Substitutions in a nanobody against a thioredoxin-like fold protein

The target was a thioredoxin-like fold domain-containing protein from a Gammaproteobacteria bacterium.

Target sequence: MRIKVEIFSAPNCNICGKAVDVLKKLCNEIGDEAGDQKITWRRVNVVEEIDLAVSLGIISTPSIVIDNKLVFSGLPSTSKLREVLLERLDNN

Starting nanobody, numbered sequentially along the chain: QVQLVETGGGLVQPGGSLRLSCTASGFTFTIALMTWYRQAPGKQRELVAVILSSTGRTNYTDSVRGRFTISRDNTKNMVYLQMNSLKPEDTAVYYCNVNFQNSWGQGTQVTVSS

In silico complex, binder last:
């Protein structure tokens, strides 16, 4: 069972790069502990995926979508994001 | 510095129409993603419509689809929101935004009441 994480970004989004770095680091750390294929992630360019972004209720960038549901608008703390990811893995 | 000025709000009866305008500066308009949001009293700001200035591609939230039309004029750096068949539920302060940035104008009040 894999968790799919998508981070939505836009051009000229100053903090979107930081948000991607945080997510990448967390996915690597959790993969080392839980198995490499338990979490997949990708960066989504909102400009190229306008219809997807609207359908998911994206109102700002960065936004973090987990298993096709919007979970965070903005960049959460690293500890909060870790907590949510681990909770999702425990429920599988 | 990004500057956003919304105009065109007002008081209108249900079933009426209004056209909102957004003048935006401090960025390259022709490649921008322009959005309209609204915020009703006591509620969170919500997305209404989006337009990609380069192609004119648009999308809308379900609650306004078929009633609202977003458009732009690249020569004037303007974005518009044509609002038809207005309902009391559309009452809110309307804001435009660029590239989902956390930089907001004052907004323009739309009030739909009998």
């Amino acid at each position: 069972m894999r968790i799919k994480v998508e981070i939505f970004s836009a051009p000229n989004c100053n903090i979107c790069g930081k948000a991607v770095d945080v997510l990448k680091k967390l996915c690597n750390e959790i993969g080392d502990e839980a198995g490499d294929q338990k979490i997949t992630w990708r960066r989504v360019n909102v400009v190229e995926e306008i219809d997807l972004a609207v359908s998911l209720g994206i109102i700002s960038t960065p936004s973090i979508v987990i298993d096709n549901k919007l979970v965070f608008s903005g960049l959460p703390s690293t500890s909060k994001l870790r907590e949510v990811l681990l909770e999702r893995l425990d429920n599988n | 510095q990004v500057q956003l000025v919304e105009t065109g709000g007002g008081l209108v009866q249900p079933g009426g129409s209004l056209r909102l305008s957004c003048t935006a500066s401090g960025f390259t308009f022709t490649i921008a993603l322009m959005t309209w949001y609204r915020q009703a009293p006591g509620k969170q700001r919500e997305l209404v419509a989006v337009i990609l200035s380069s192609t004119g591609r648009t999308n809308y939230t379900d609650s306004v689809r078929g009633r609202f039309t977003i458009s732009r004029d690249n020569t004037k750096n303007m974005v518009y929101l044509q609002m038809n068949s207005l309902k009391p539920e559309d009452t809110a302060v309307y804001y435009c935004n660029v590239n989902f940035q956390n930089s907001w104008g004052q907004g323009t009040q739309v009030t739909v009441s009998s």

The structures and effects on binding described here are a prediction model's presumably reasonable estimates, and none was measured.

The first round made Gln101Met in the nanobody's CDR3, and it was predicted to be harmless, with no clear gain either. Neither side chain held a steady contact with the target, so exchanging an amide for a thioether had little to act on. The starting design remained the reference.

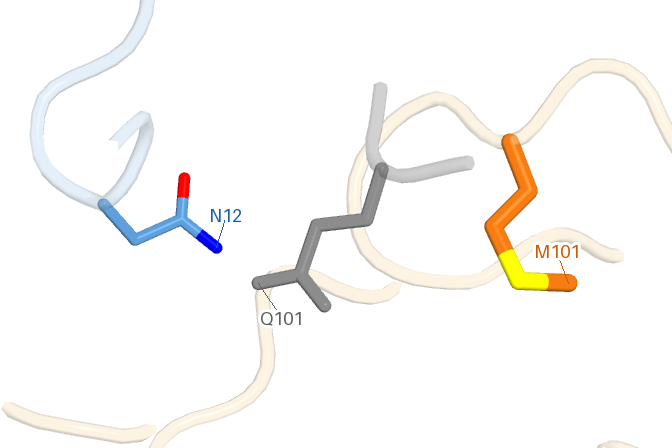
Gln101Met near target Asn12, with the old side chain gray, the new one orange and target residues blue. In every panel, a dashed line is a polar contact in that particular model; the discussion ignores those that don't recur across predictions.

Round two combined Leu52Val and Asn59Tyr in CDR2 with Asn99Phe in CDR3. The set was expected to hurt and was dropped. Leu52 had rested on target Val47, Asn59 had hydrogen-bonded to target Asp51 while lying against Val54, and Asn99 had only grazed the surface. The variant could not be placed with confidence, leaving the responsible substitution unknown.

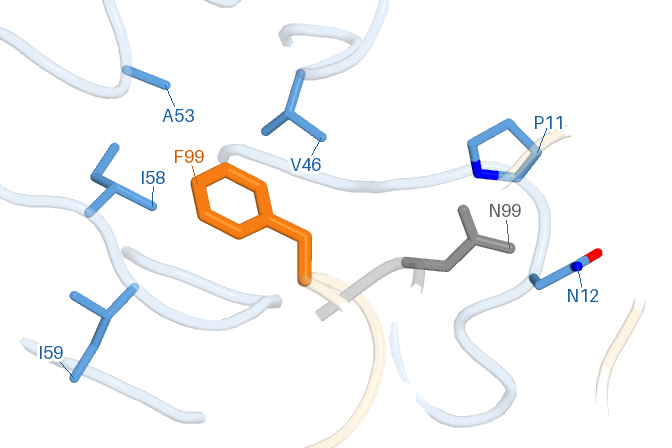
Asn99Phe with target Pro11, Asn12, Val46, Ala53, Ile58 and Ile59.

Leu33Tyr, in CDR1, came in round three and was predicted to be very helpful, becoming the reference. Leucine had reached only target Val47. Tyrosine kept that contact, extended over Ala10 and Pro11, and hydrogen-bonded to the Pro11 backbone, so its length and hydroxyl plausibly let it bridge two target loops. The rest of the interface adjusted too. Binder Phe100 gained target Val47, binder Glu46 replaced Leu47 against target Val54, and binder Thr61 replaced Val50 against target Ile50.

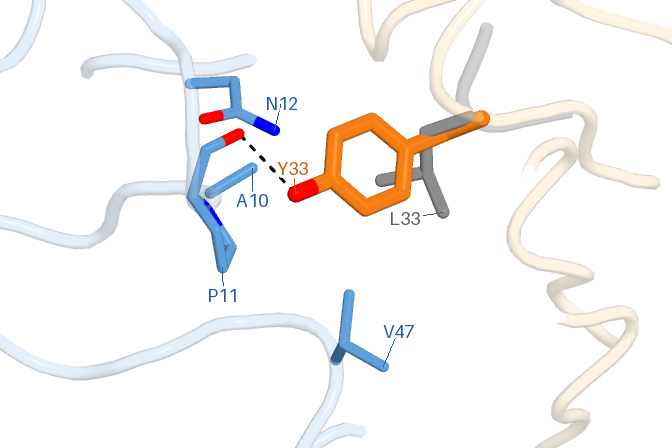
Leu33Tyr with target Ala10, Pro11, Asn12 and Val47, the old binder laid onto the new pose.

In round four, Tyr33Arg, Leu52Phe and Phe100Tyr together were predicted to be very harmful, and the reference stood. All three original residues had touched target Val47. Phe100, in CDR3, had also covered target Ala10, Val46, Ser60 and Thr61, with a backbone-to-backbone hydrogen bond to that threonine. No reliable pose emerged. Added charge, bulk or polarity around this largely nonpolar patch could each have contributed.

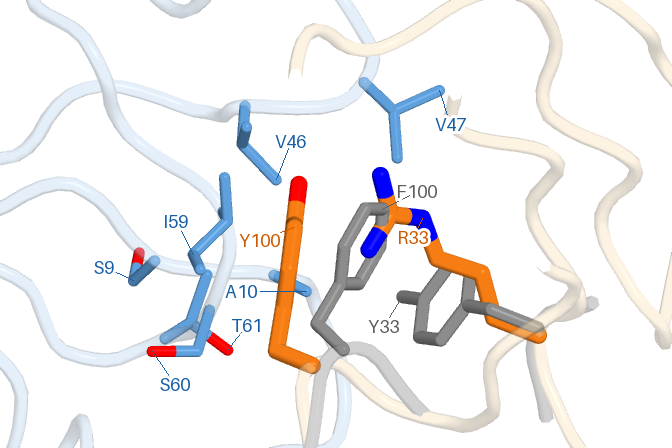
Phe100Tyr and Tyr33Arg with target Ala10, Val46, Val47, Ile59, Ser60 and Thr61, the variant laid onto the earlier pose.

Round five brought Ala32Glu and Met34Leu in CDR1 along with Gln101Met, a combination expected to help, and all three were carried forward. Glu32 brushed target Asn12, which alanine had not reached. Position 34 stayed clear of the target, and Met101 grazed target Ser60 as glutamine had. Meanwhile binder Leu52 lost target Val47, and binder Arg65 lost a salt bridge to target Asp51. These contacts did not account for the gain. Gln101Met had been neutral in the starting design, which hinted at the CDR1 pair without isolating either.

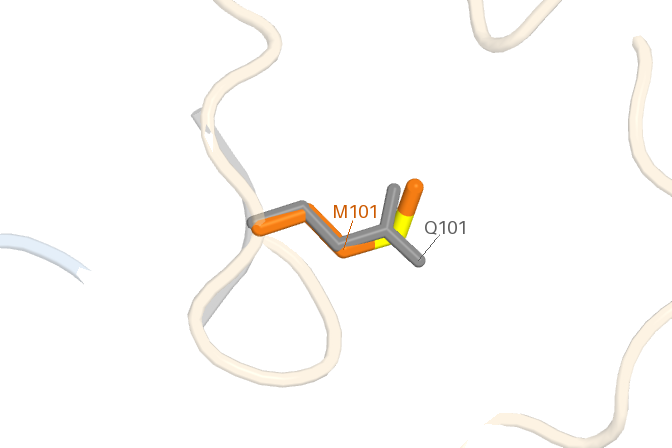
Gln101Met, with no target residue close enough to be drawn.

Phe100Thr, alone in round six, was expected to hurt badly and was not kept. Without the ring that had spread across target Ala10, Val46, Val47, Ser60 and Thr61, the nanobody had no dependable placement. A short, partly polar side chain presumably could not cover that surface.

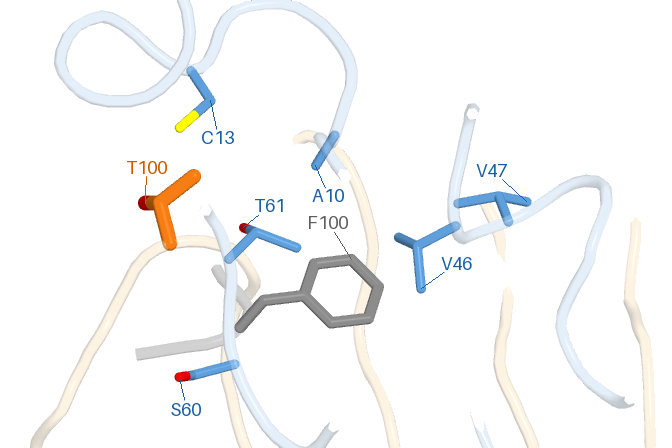
Phe100Thr with target Ala10, Cys13, Val46, Val47, Ser60 and Thr61.

Round seven made Tyr33Glu, which was predicted to be helpful and gave a new reference. Tyrosine's packing and its hydrogen bond to target Pro11 disappeared, and glutamate only skimmed target Ala10, Pro11, Asn12 and Val47. Elsewhere, binder Leu52 returned to target Val47 and binder Arg65 recovered its salt bridge with target Asp51. The local contacts did not explain the improvement, though a flexible polar residue may have let the rest of the binding face settle better.

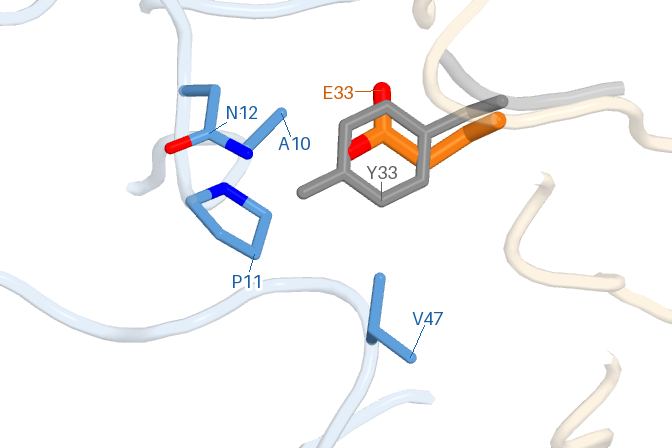
Tyr33Glu with target Ala10, Pro11, Asn12 and Val47.

For Phe100Ala, in round eight, the prediction was severe harm, so phenylalanine stayed. A methyl group could hardly replace the ring against target Val46, Val47 and their neighbors, and no convincing pose was found. Since alanine can still make backbone hydrogen bonds, the loss pointed to the side chain itself.

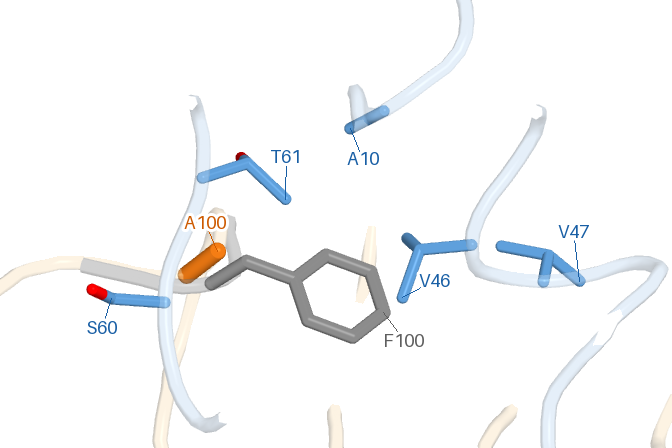
Phe100Ala with target Ala10, Val46, Val47, Ser60 and Thr61, the variant laid onto the earlier pose.

Round nine tried Glu33Ile. It was expected to hurt a great deal and was discarded. Where glutamate had made only light contact, isoleucine packed against target Val46, Val47 and Ile50, and the whole nanobody shifted. Binder Phe29 met target Asn12, and Glu32 met Pro11. Binder Leu47 moved from target Ile50 to Val54, which Glu46 left, and binder Val50 lost target Val47. The hydrophobic side chain seemed to win local packing by drawing the binder into a less favorable arrangement.

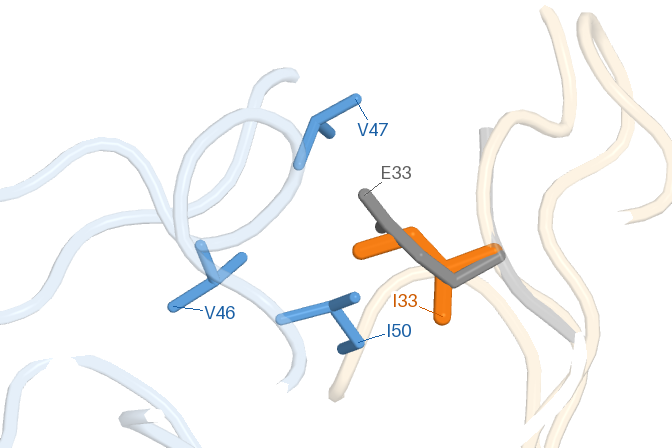
Glu33Ile with target Val46, Val47 and Ile50, the old binder laid onto the new pose.

Glu33Ile returned in round ten with Phe100Met and Asn102Gly, and the trio was predicted to be very harmful, leaving the reference unchanged. Ile33 lay on target Val46 and Val47, and the pose shifted much as before. Met100 kept the backbone hydrogen bond and touched target Val46, Ser60 and Thr61, but missed Ala10 and Val47. Position 102, in CDR3, grazed target Ser60 either way. Glu33Ile alone had sufficed for a large loss, so the cost of the other two was unclear.

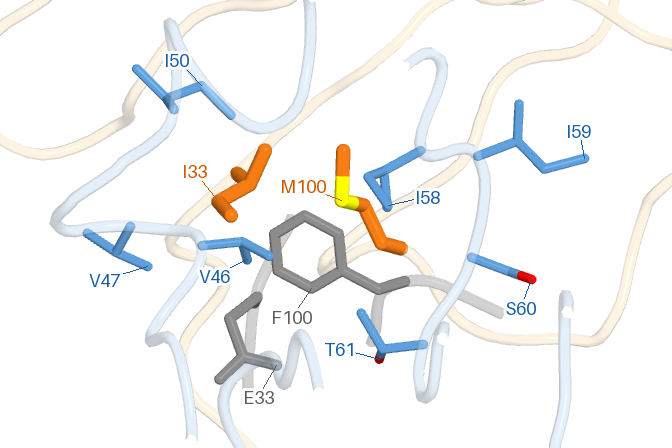
Phe100Met and Glu33Ile with target Val46, Val47, Ile50, Ile58, Ile59, Ser60 and Thr61.

Round eleven combined Glu33Leu, Phe100Met and Met101Arg, which were expected to hurt severely and were set aside. Leu33 packed only on target Val46, Met100 again missed Ala10 and Val47, and Arg101 merely brushed Asn12 and Ser60. The pose slid in a similar way, with binder Leu47 exchanging target Ile50 for Val54. That resemblance suggested a shared effect of aliphatic residues at position 33, although this round could not separate the three substitutions.

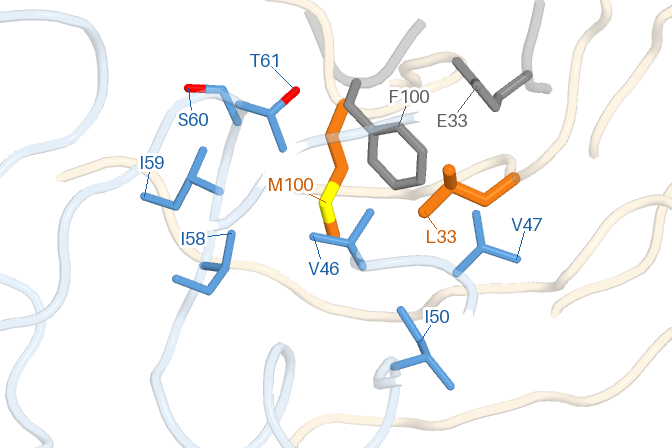
Phe100Met and Glu33Leu with target Val46, Val47, Ile50, Ile58, Ile59, Ser60 and Thr61.

Asn59Leu, in round twelve, was predicted to be strongly harmful and was rejected. In the reference, binder Asn59 hydrogen-bonded to the backbone of target Val47. Leucine, similar in size but lacking the amide, could only pack against that residue, and a new contact between binder Arg45 and target Ile59 did not compensate. The hydrogen bond was probably what mattered here.

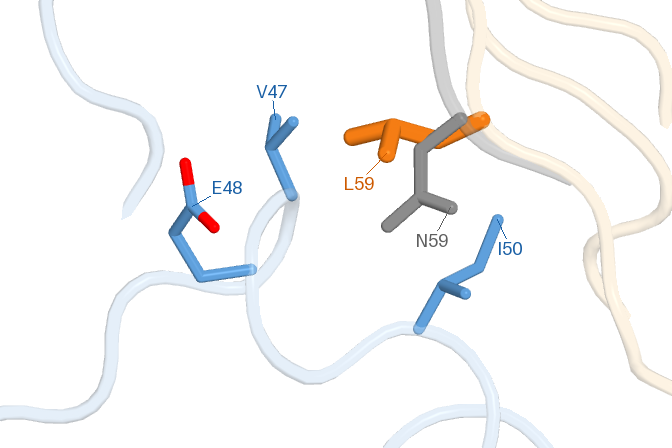
Asn59Leu with target Val47, Glu48 and Ile50.

Round thirteen made Phe100Ile, which was expected to hurt, though less than threonine or alanine had, and it was not adopted. Isoleucine preserved the backbone hydrogen bond with target Thr61 and packed on Ser60, but lost the packing on Ala10, Val46, Val47 and Thr61. Its hydrophobic bulk apparently held the pose without matching the reach of a flat ring.

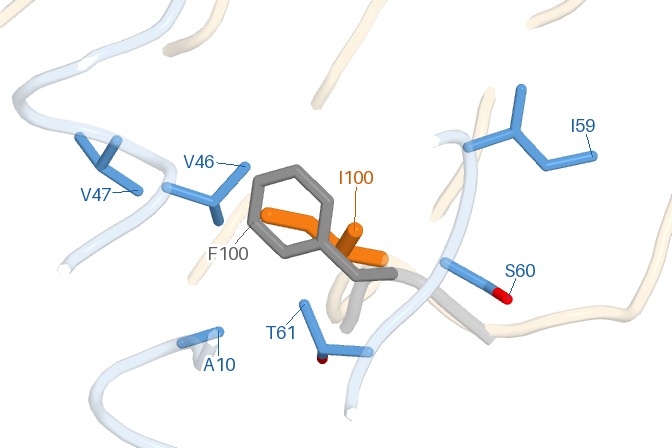
Phe100Ile with target Ala10, Val46, Val47, Ile59, Ser60 and Thr61.

Asn59Ser, Phe100Pro and Asn102Asp made up round fourteen and were predicted to do great harm, so none was kept. They altered the hydrogen-bond partner of target Val47, removed the ring and added a charge near target Ser60. The model settled on no trustworthy pose, and the blame could not be divided.

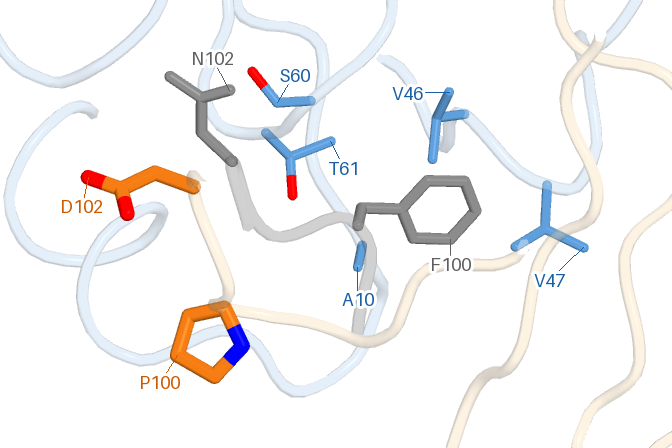
Phe100Pro and Asn102Asp with target Ala10, Val46, Val47, Ser60 and Thr61, the variant laid onto the earlier pose.

In round fifteen, Asn59Asp, Asn99Gly and Phe100Leu were expected to hurt badly, and the reference held. Again the placement was uncertain. Asn99 had only grazed target Thr61, so the likelier causes were the smaller residue at 100 and the aspartate, which lacks asparagine's hydrogen-bond donor and adds negative charge near an acidic stretch of the target.

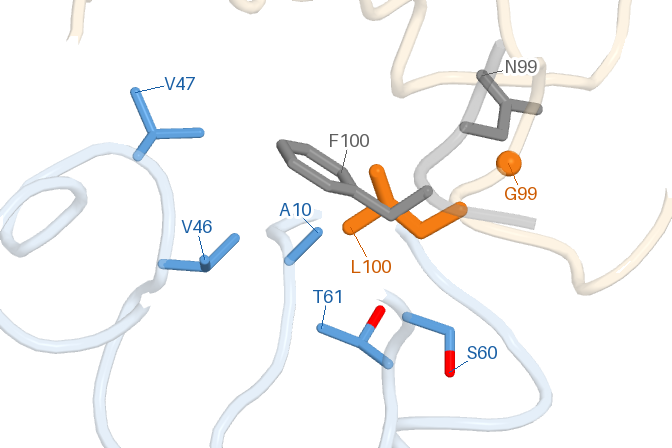
Phe100Leu and Asn99Gly with target Ala10, Val46, Val47, Ser60 and Thr61.

Round sixteen tested Phe100Pro by itself. It was predicted to be very harmful and was dropped. Proline removed both the aromatic ring and the backbone NH that could pair with target Thr61, and no credible pose remained. This substitution alone could therefore have explained round fourteen.

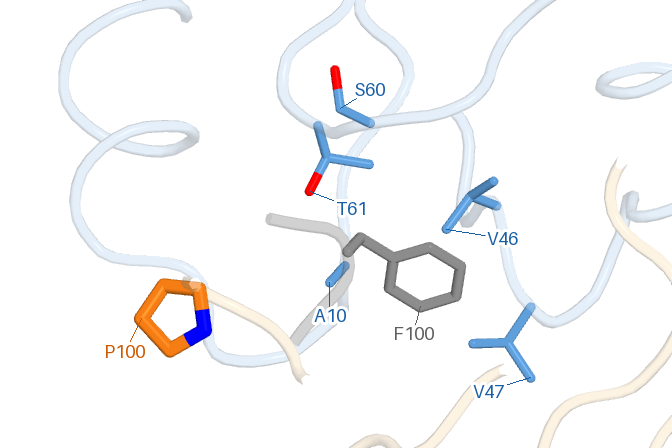
Phe100Pro with target Ala10, Val46, Val47, Ser60 and Thr61, the variant laid onto the earlier pose.

The best design was the reference from round seven, carrying Ala32Glu, Leu33Glu, Met34Leu and Gln101Met. It was predicted to be far better than the start, with a confidently modelled interface.

Final nanobody: QVQLVETGGGLVQPGGSLRLSCTASGFTFTIEELTWYRQAPGKQRELVAVILSSTGRTNYTDSVRGRFTISRDNTKNMVYLQMNSLKPEDTAVYYCNVNFMNSWGQGTQVTVSS

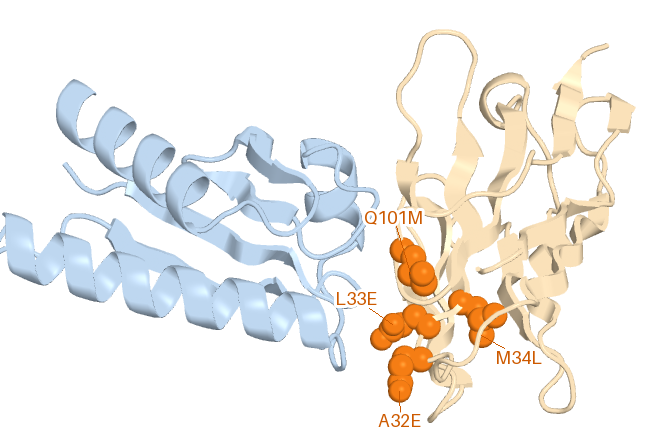
The whole final complex, with the target pale blue, the binder pale orange and the side chains that differ from the start as orange spheres.

The predictions favored, above all, phenylalanine at binder position 100, covering target Ala10, Val46, Val47, Ser60 and Thr61 and pairing with the Thr61 backbone. They also favored the amide of binder Asn59 against the backbone of target Val47. At position 33 glutamate did best, and tyrosine outperformed leucine. Beside it, Glu32 hydrogen-bonded to target Asn12 in the final model, though its contribution was never isolated.

The remaining contacts were not tested singly, but they outlined the chemistry the model preferred. Binder Val50 and Leu52 packed on target Val47, binder Leu47 and Thr61 on target Ile50, and binder Glu46 on target Val54. Framework Tyr37 and Trp104 lay against target Ile59, with Tyr37 also hydrogen-bonding to its backbone. Binder Arg57 and Arg65 formed salt bridges with target Glu48 and Asp51 respectively, and binder Asp62 made a backbone hydrogen bond to Asp51 despite their like charges. The predictions argued against smaller or nonaromatic residues at 100, against trading the amide at 59 for a hydrophobic group, and against branched aliphatic residues at 33, where extra packing came with a poorer pose.